# Minibinder design against bacterial thymidylate kinase

The target is a bacterial thymidylate kinase, the enzyme that phosphorylates dTMP to dTDP.

Target sequence: MAPRHQRRATPSAMLRPPTPEPSMEPPPSHGRLITLEGGDGAGKSTQANLLAARLERAGNQVVATREPGGTPLGQELRRLLVTPGDDPPVARAELLLYLADRAQHVARVIGPALARGAWVVCDRFTDSTLAYQGAGRGLDEAQVVGLSGFATGDLSPDLTLWLALDPAEAARRRADRGLADRLEQEGIAFQSRLATCFARLAAKEPERWRTVAAEGDVATVAARVWAAVADRFPEVAG

Starting binder, 70 residues: QEAVKKELEAHLAELKEEFEAKKAEAAALGINDEDDDDGLAVARAVQLSDGNEYILLAQDGEDPSYIELN

Predicted complex (target, then binder):
Amino acid sequence: MAPRHQRRATPSAMLRPPTPEPSMEPPPSHGRLITLEGGDGAGKSTQANLLAARLERAGNQVVATREPGGTPLGQELRRLLVTPGDDPPVARAELLLYLADRAQHVARVIGPALARGAWVVCDRFTDSTLAYQGAGRGLDEAQVVGLSGFATGDLSPDLTLWLALDPAEAARRRADRGLADRLEQEGIAFQSRLATCFARLAAKEPERWRTVAAEGDVATVAARVWAAVADRFPEVAG
Amino acid sequence: QEAVKKELEAHLAELKEEFEAKKAEAAALGINDEDDDDGLAVARAVQLSDGNEYILLAQDGEDPSYIELN
């Protein structure tokens, strides 16, 4: 683990070569970042909470969080981003607001949790921005990747779970709940572009991604989520 | 069985109260916790007197539920 604070040896404090110290440190431990991705109506919040509870029961420290809105600043940004209104953000502004939320979230919540060895289960992360603002809004993917790297300090998830659900079924689930946030007001074609993007990202990094079929009841999907986590991290099974 | 069922129902009722309290707190602060997905959810793991483990779930628009772990 990195030191508890910014390395702050002054040059004058190092007037002679440092003497190597014997290794008395325990083996390094670091947390795991698991993200959930998927289109609207896929059940990410429910499954993230179930996964976090199960990981806690297995003996881990766990932080369950979400984006946007995982910090007090992020809660204000979430309101601006998801609430329909008279002056919706243009695509570039939308992107920057999501990245501001993510930068704060990584610095205040995710990074510190990982540094203390906790698991973080995060409902949406950088891949959501590639899907929604990249594929969905048509912003340049290379720029989105570069800006995301800046926002996160190049933090990458250890496992990304794509909760894959047919867009028509996802639309039915949203209609049953009566919800229509600003991004949910986009049509089926937009939702199809997101699904295509997630499939492409998953194919590009098969070590990091696991696709989870999201149809079926909550318990069935939760079992698939756990199977994917146990496949990636066999130590959680025992 | 009947004792475990009552124990489970008590835990689910407690979780429902926790969920409602969190929902009310969010509403009082003006926070829109509507997810683009399935809204607010709360989950908790418990071990009951039968020795089995359960994951309890409370979420918007649904009765509380559980998943038995093996």

The site centers on a glycine-rich target loop, G39 to G43, and the helix that follows it, which carries K44, S45, T46, N49, L50, A53, R54 and R57. Around these lie target R66, Q75, R78, D123, R177 and A219. The starting binder lays an acidic loop against the glycine-rich loop and a three-stranded sheet along the helix.

All structures and binding changes here come from computation, and none is confirmed by experiment. Every mutation is in the binder, and each variant is compared with the parent sequence, meaning the best design up to that point.

Variant 1. D36F replaces an aspartate in the acidic loop that only grazes target D40 and R78. On this prediction, the mutation would make binding about the same. The phenylalanine packs against target R66. An aromatic ring can lie well against an arginine, but any gain may be offset by losing a negative charge in a basic neighborhood. The parent sequence stays.

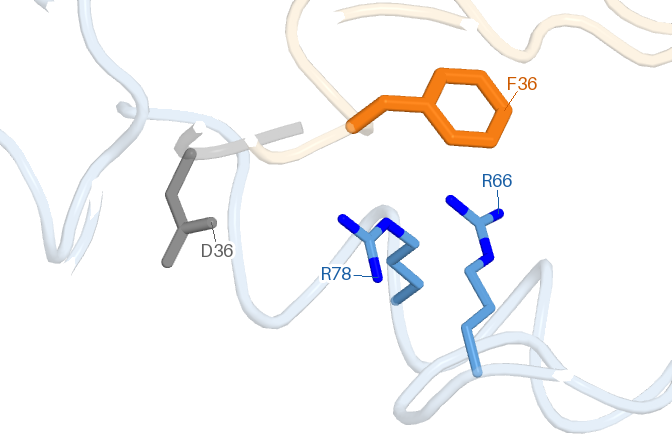
D36F near target R66 and R78, with the old binder laid onto the new pose; close-ups show the old side chain in gray, the new one in orange and target residues in blue. In every panel, a dashed line is a polar contact in that particular model; the discussion ignores those that don't recur across predictions.

Variant 2. D60N removes the charge from a loop residue with no lasting target contact. The variant's predicted affinity is roughly that of the parent sequence. The asparagine finds no partner either, which probably explains the indifference. Binder D37 loses its salt bridge to target K44, and binder D38 some of its contacts with target G43 and T46, without apparent cost. The mutation is not kept.

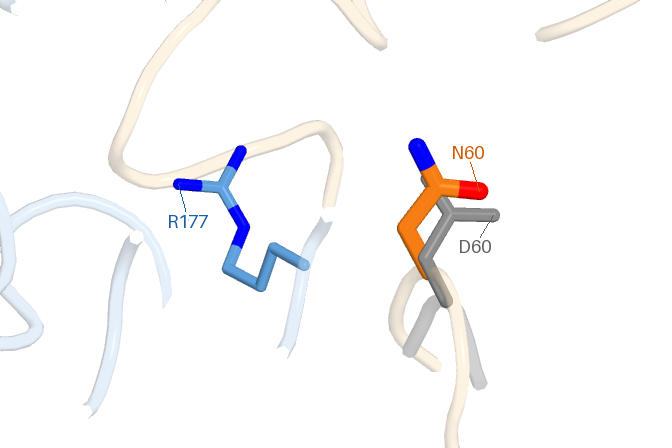
D60N, shown with target R177.

Variant 3. L69A shortens a leucine near the binder's C-terminus that packs against target R54. For this binder, the mutation is predicted to hinder binding. The alanine makes a backbone hydrogen bond to R54, but the packing is gone, and binder I67 also loses touch with target L50. The leucine likely covers the aliphatic stem of the arginine and helps seat this edge of the sheet. L69 stays.

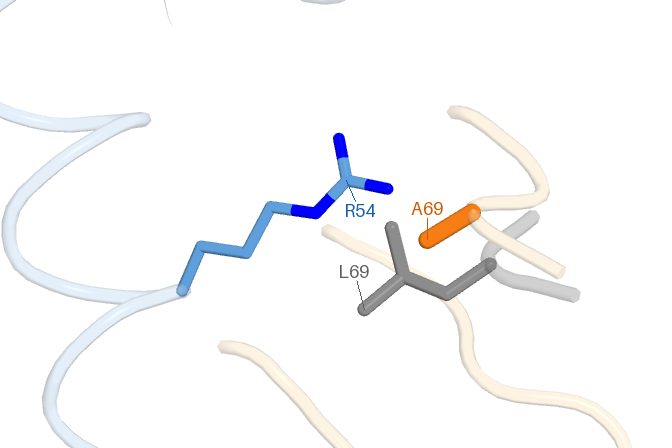
L69A beside target R54.

Variant 4. L57E puts a carboxylate in the second strand, where the leucine rests on target T46 and L50. Relative to the parent sequence, it seems in the model to strongly disfavor complex formation. No reliable pose emerges, so the new contacts are unknown. A plausible cause is that glutamate would have to shed water to sit against a nonpolar patch that offers no compensating charge. The leucine is retained.

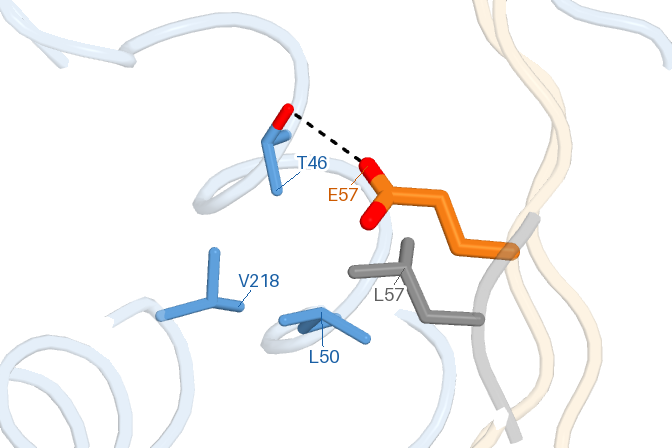
L57E with target T46, L50 and V218.

Variant 5. D36E lengthens by one carbon the loop aspartate that lightly brushes target D40 and R78. The predicted call is that it does essentially nothing to binding. The glutamate forms salt bridges with target R66 and R78, but also comes close to the like charge of target D123, so attraction and repulsion may cancel. With aspartate, phenylalanine and glutamate faring alike, the position appears tolerant. The parent sequence is unchanged.

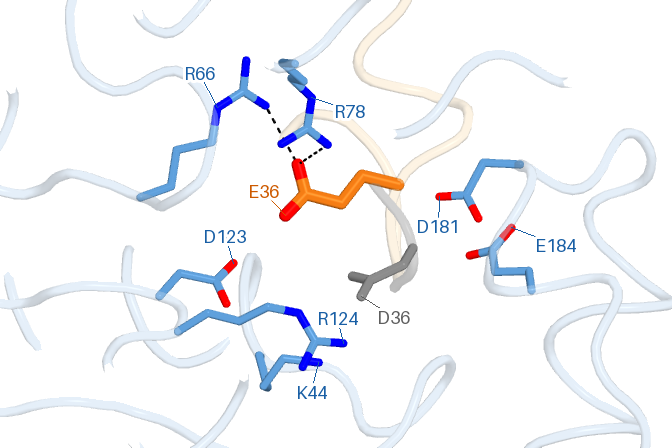
D36E among target K44, R66, R78, D123, R124, D181 and E184.

Variant 6. Consider A45G, which removes a first-strand methyl group that packs against target R57. Relative to the parent sequence, the computed affinity is raised. The glycine makes only glancing contact with target A53 and R57, and binder E53 stops packing against R57. These reduced contacts do not explain the gain, though having no side chain may let the strand settle more comfortably against the helix. A45G is carried forward, and this variant becomes the parent sequence.

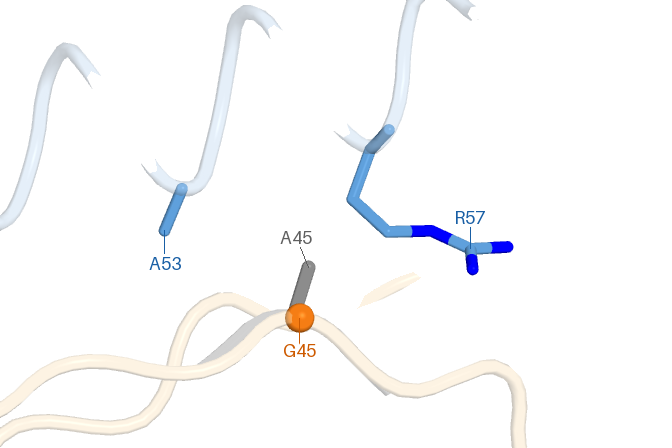
A45G facing target A53 and R57.

Variant 7. A41V enlarges a first-strand alanine whose backbone hydrogen-bonds to target N49. On this prediction, binding would be little different. The valine packs against target S45, T46 and N49, while the hydrogen bond is no longer seen. There seems to be room for a small branched side chain, with the added packing perhaps only making up for the lost bond. The alanine remains.

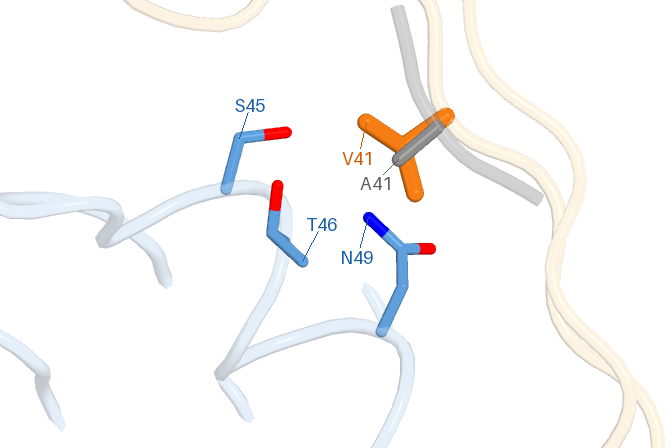
A41V against target S45, T46 and N49.

Variant 8. Q47K adds a positive charge farther along the first strand, where the glutamine scarcely reaches target R57. Seemingly, the variant's modelled affinity matches that of the parent sequence. The lysine is just as peripheral, probably too far out for repulsion from the arginine to matter. A salt bridge that binder D36 makes to target R66 in the parent sequence disappears, with no evident penalty. Q47K is not adopted.

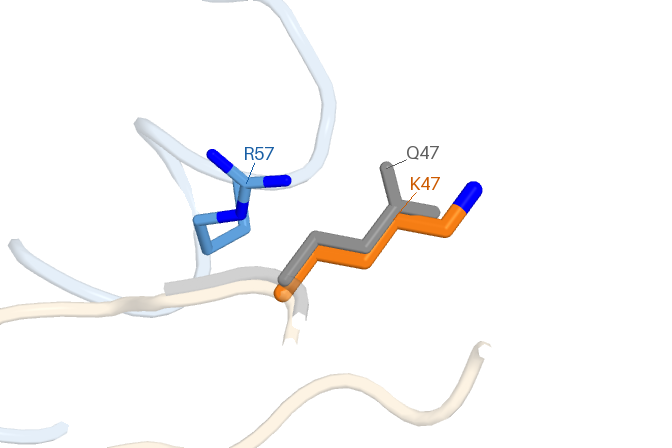
Q47K near target R57.

Variant 9. I67E swaps a third-strand isoleucine, which lies against target L50 and A219, for an acid. The mutation is predicted to hinder binding severely. The glutamate still packs against A219 but no longer against L50. As with L57E, the likely problem is a charge placed where the target presents hydrocarbon, together with the loss of nonpolar cover for L50. The isoleucine is kept.

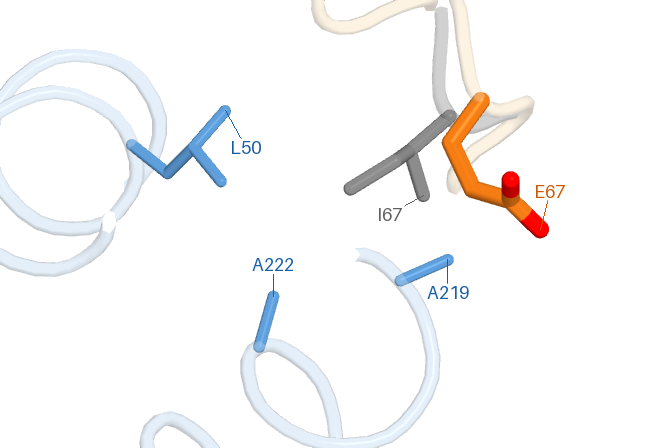
I67E with target L50, A219 and A222.

Variant 10. I55R changes a second-strand isoleucine that packs against target A53 and R54. Relative to the parent sequence, the prediction is that it heavily disfavors complex formation. The variant cannot be placed on the target with any confidence. Presumably a long, positive side chain fits poorly where a compact nonpolar one sat, and nearby target R54 and R57 would repel it. The parent sequence stands.

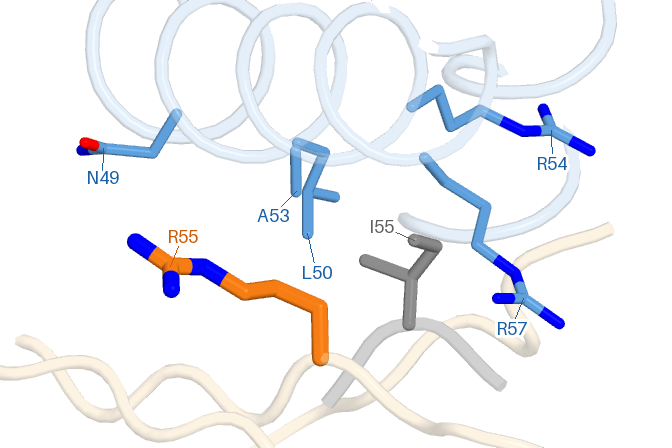
I55R with target N49, L50, A53, R54 and R57.

Variant 11. G45E gives a long, acidic side chain to the position where glycine just skims target A53 and R57. The predicted call is that it greatly reduces binding. The glutamate packs against R57 without forming a salt bridge, and the binder shifts. Binder D37 loses its salt bridge to target K44, and binder D38 loses packing on target S45 and a hydrogen bond to target T46. Glycine outperforms alanine here and glutamate falls far behind, which suggests that space matters more than a complementary charge. G45 is retained.

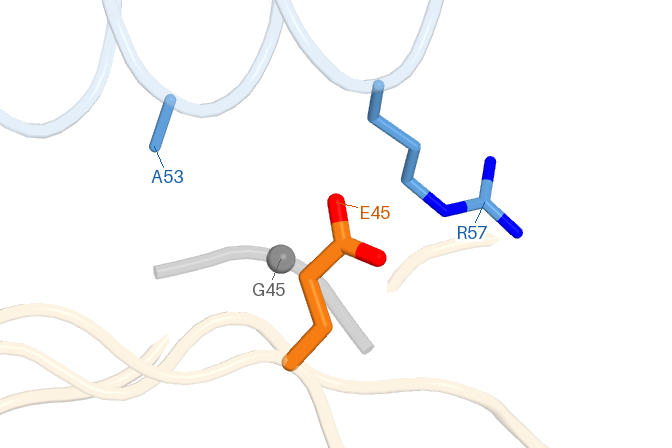
G45E facing target A53 and R57.

Variant 12. Consider A41Y, which puts an aromatic ring on the residue whose backbone bonds to target N49. The expected affinity is lowered relative to the parent sequence. The tyrosine packs against N49 and the pose moves. Binder I55 now meets target R57, and binder L57 and Q59 meet N49. However, binder I31 leaves target Q75, and the salt bridges from binder D36 to target R66 and from binder D37 to target K44 break. A position that accepts valine is apparently too tight for tyrosine. The mutation is dropped.

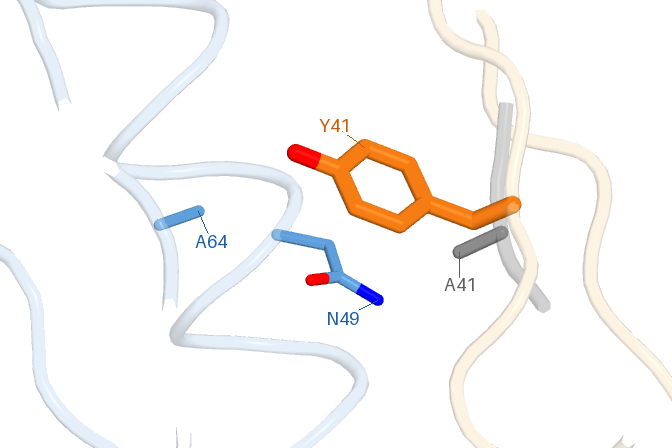
A41Y with target N49 and A64, the old binder laid onto the new pose.

Variant 13. R44Y replaces a first-strand arginine that has only marginal contact with target A53. On this prediction, it would leave binding much as it is. The tyrosine hardly reaches A53 either. Strand side chains alternate in direction, so this one, between binder positions 43 and 45, probably points away from the target helix. The parent sequence keeps its arginine.

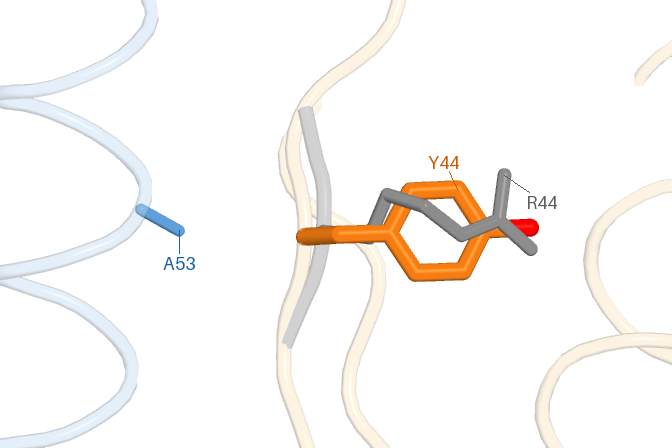
R44Y near target A53.

Variant 14. D33Y alters a loop aspartate that forms a salt bridge with target R66 in the starting design but has no stable contact in the parent sequence. The variant's predicted affinity is higher. The tyrosine packs against R66, plausibly because its ring offers a broad surface and a cation–π interaction where the aspartate contributes little. D36F reaches the same arginine without a gain, so the ring's placement seems to matter. D33Y joins A45G in the new parent sequence.

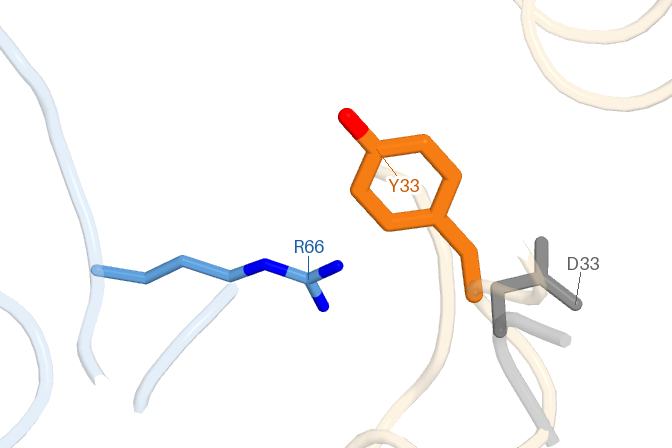
D33Y against target R66.

Variant 15. A41V is now made in the sequence containing Y33, where the alanine both packs against target N49 and hydrogen-bonds to it through the backbone. For this binder, the mutation is computed to be about binding-neutral. The valine packs against target T46 and N49, but that hydrogen bond is lost. So are the salt bridge from binder D37 to target K44 and the backbone bond from binder G39 to target S45. Again this looks like an even trade, and the alanine stays.

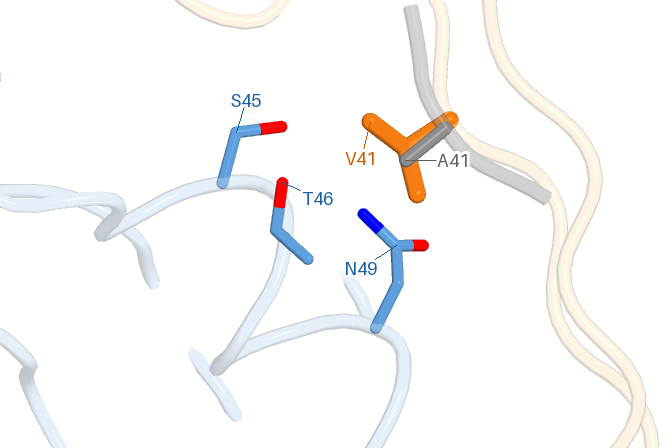
A41V with target S45, T46 and N49.

Variant 16. L12M exchanges one nonpolar residue for another in the binder's first helix, at a position with no persistent target contact. Relative to the parent sequence, it seems to leave predicted complex formation largely unaffected. The methionine also stays clear of the target, and a conservative change away from the interface would be expected to matter little. It is not carried forward.

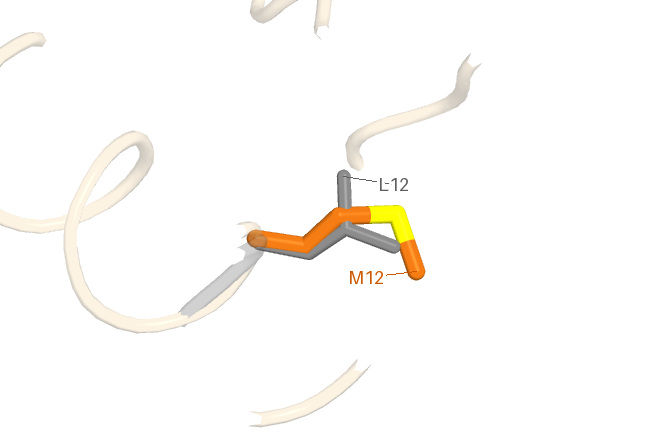
L12M, with no target residue close enough to be drawn.

Variant 17. A43Q puts a longer, polar side chain on a first-strand alanine that sits against target N49 and L50. The predicted call is that it sharply reduces binding. The modelling yields no trustworthy pose, so any explanation is tentative. The methyl group probably fills a shallow space between sheet and helix that cannot hold a glutamine or satisfy its amide. The parent sequence is unchanged.

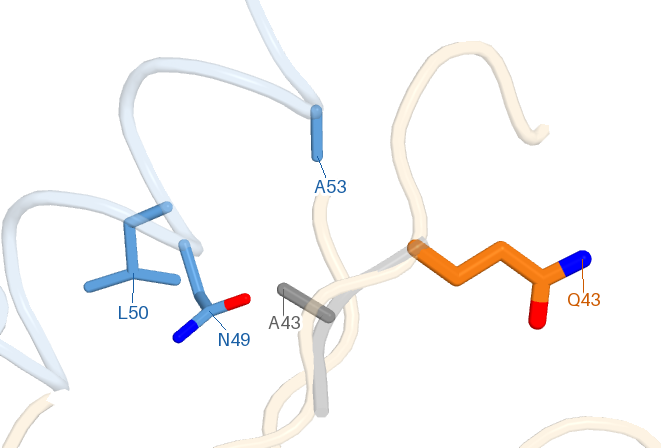
A43Q with target N49, L50 and A53, the variant laid onto the earlier design's pose.

The best design overall is variant 14, which carries A45G and D33Y. It is predicted to bind far better than the starting design, and its interface is modelled with confidence.

Final sequence: QEAVKKELEAHLAELKEEFEAKKAEAAALGINYEDDDDGLAVARGVQLSDGNEYILLAQDGEDPSYIELN

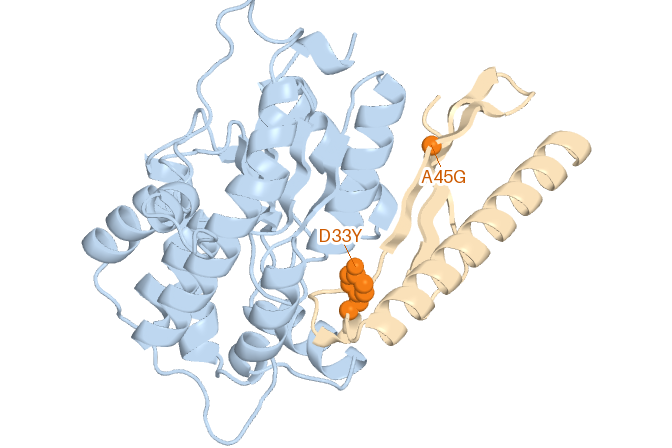
The whole final complex, with the target in pale blue, the binder in pale orange and the side chains that differ from the start as orange spheres.

For this target, the predictions favor a close-fitting, largely nonpolar sheet against the helix. Binder I55, L57 and I67 cover target T46, L50, A53, R54 and A219, and L69 adds packing on target R54. On the first strand, the preference is for small residues: alanine or valine at binder position 41, alanine at 43 and glycine at 45.

In the loop, the predictions favor tyrosine at binder position 33, against target R66. Binder D37 hydrogen-bonds to the target backbone from G41 to K44 and pairs with the K44 charge, while binder D38 bonds to target S45 and T46. Both look like anchors, although neither is tested by mutation. Binder positions 12, 36, 44, 47 and 60 tolerate the substitutions tried. The changes to avoid, on these predictions, are a charge at 55, 57 or 67, a large side chain at 41, 43 or 45, and trimming the leucine at 69.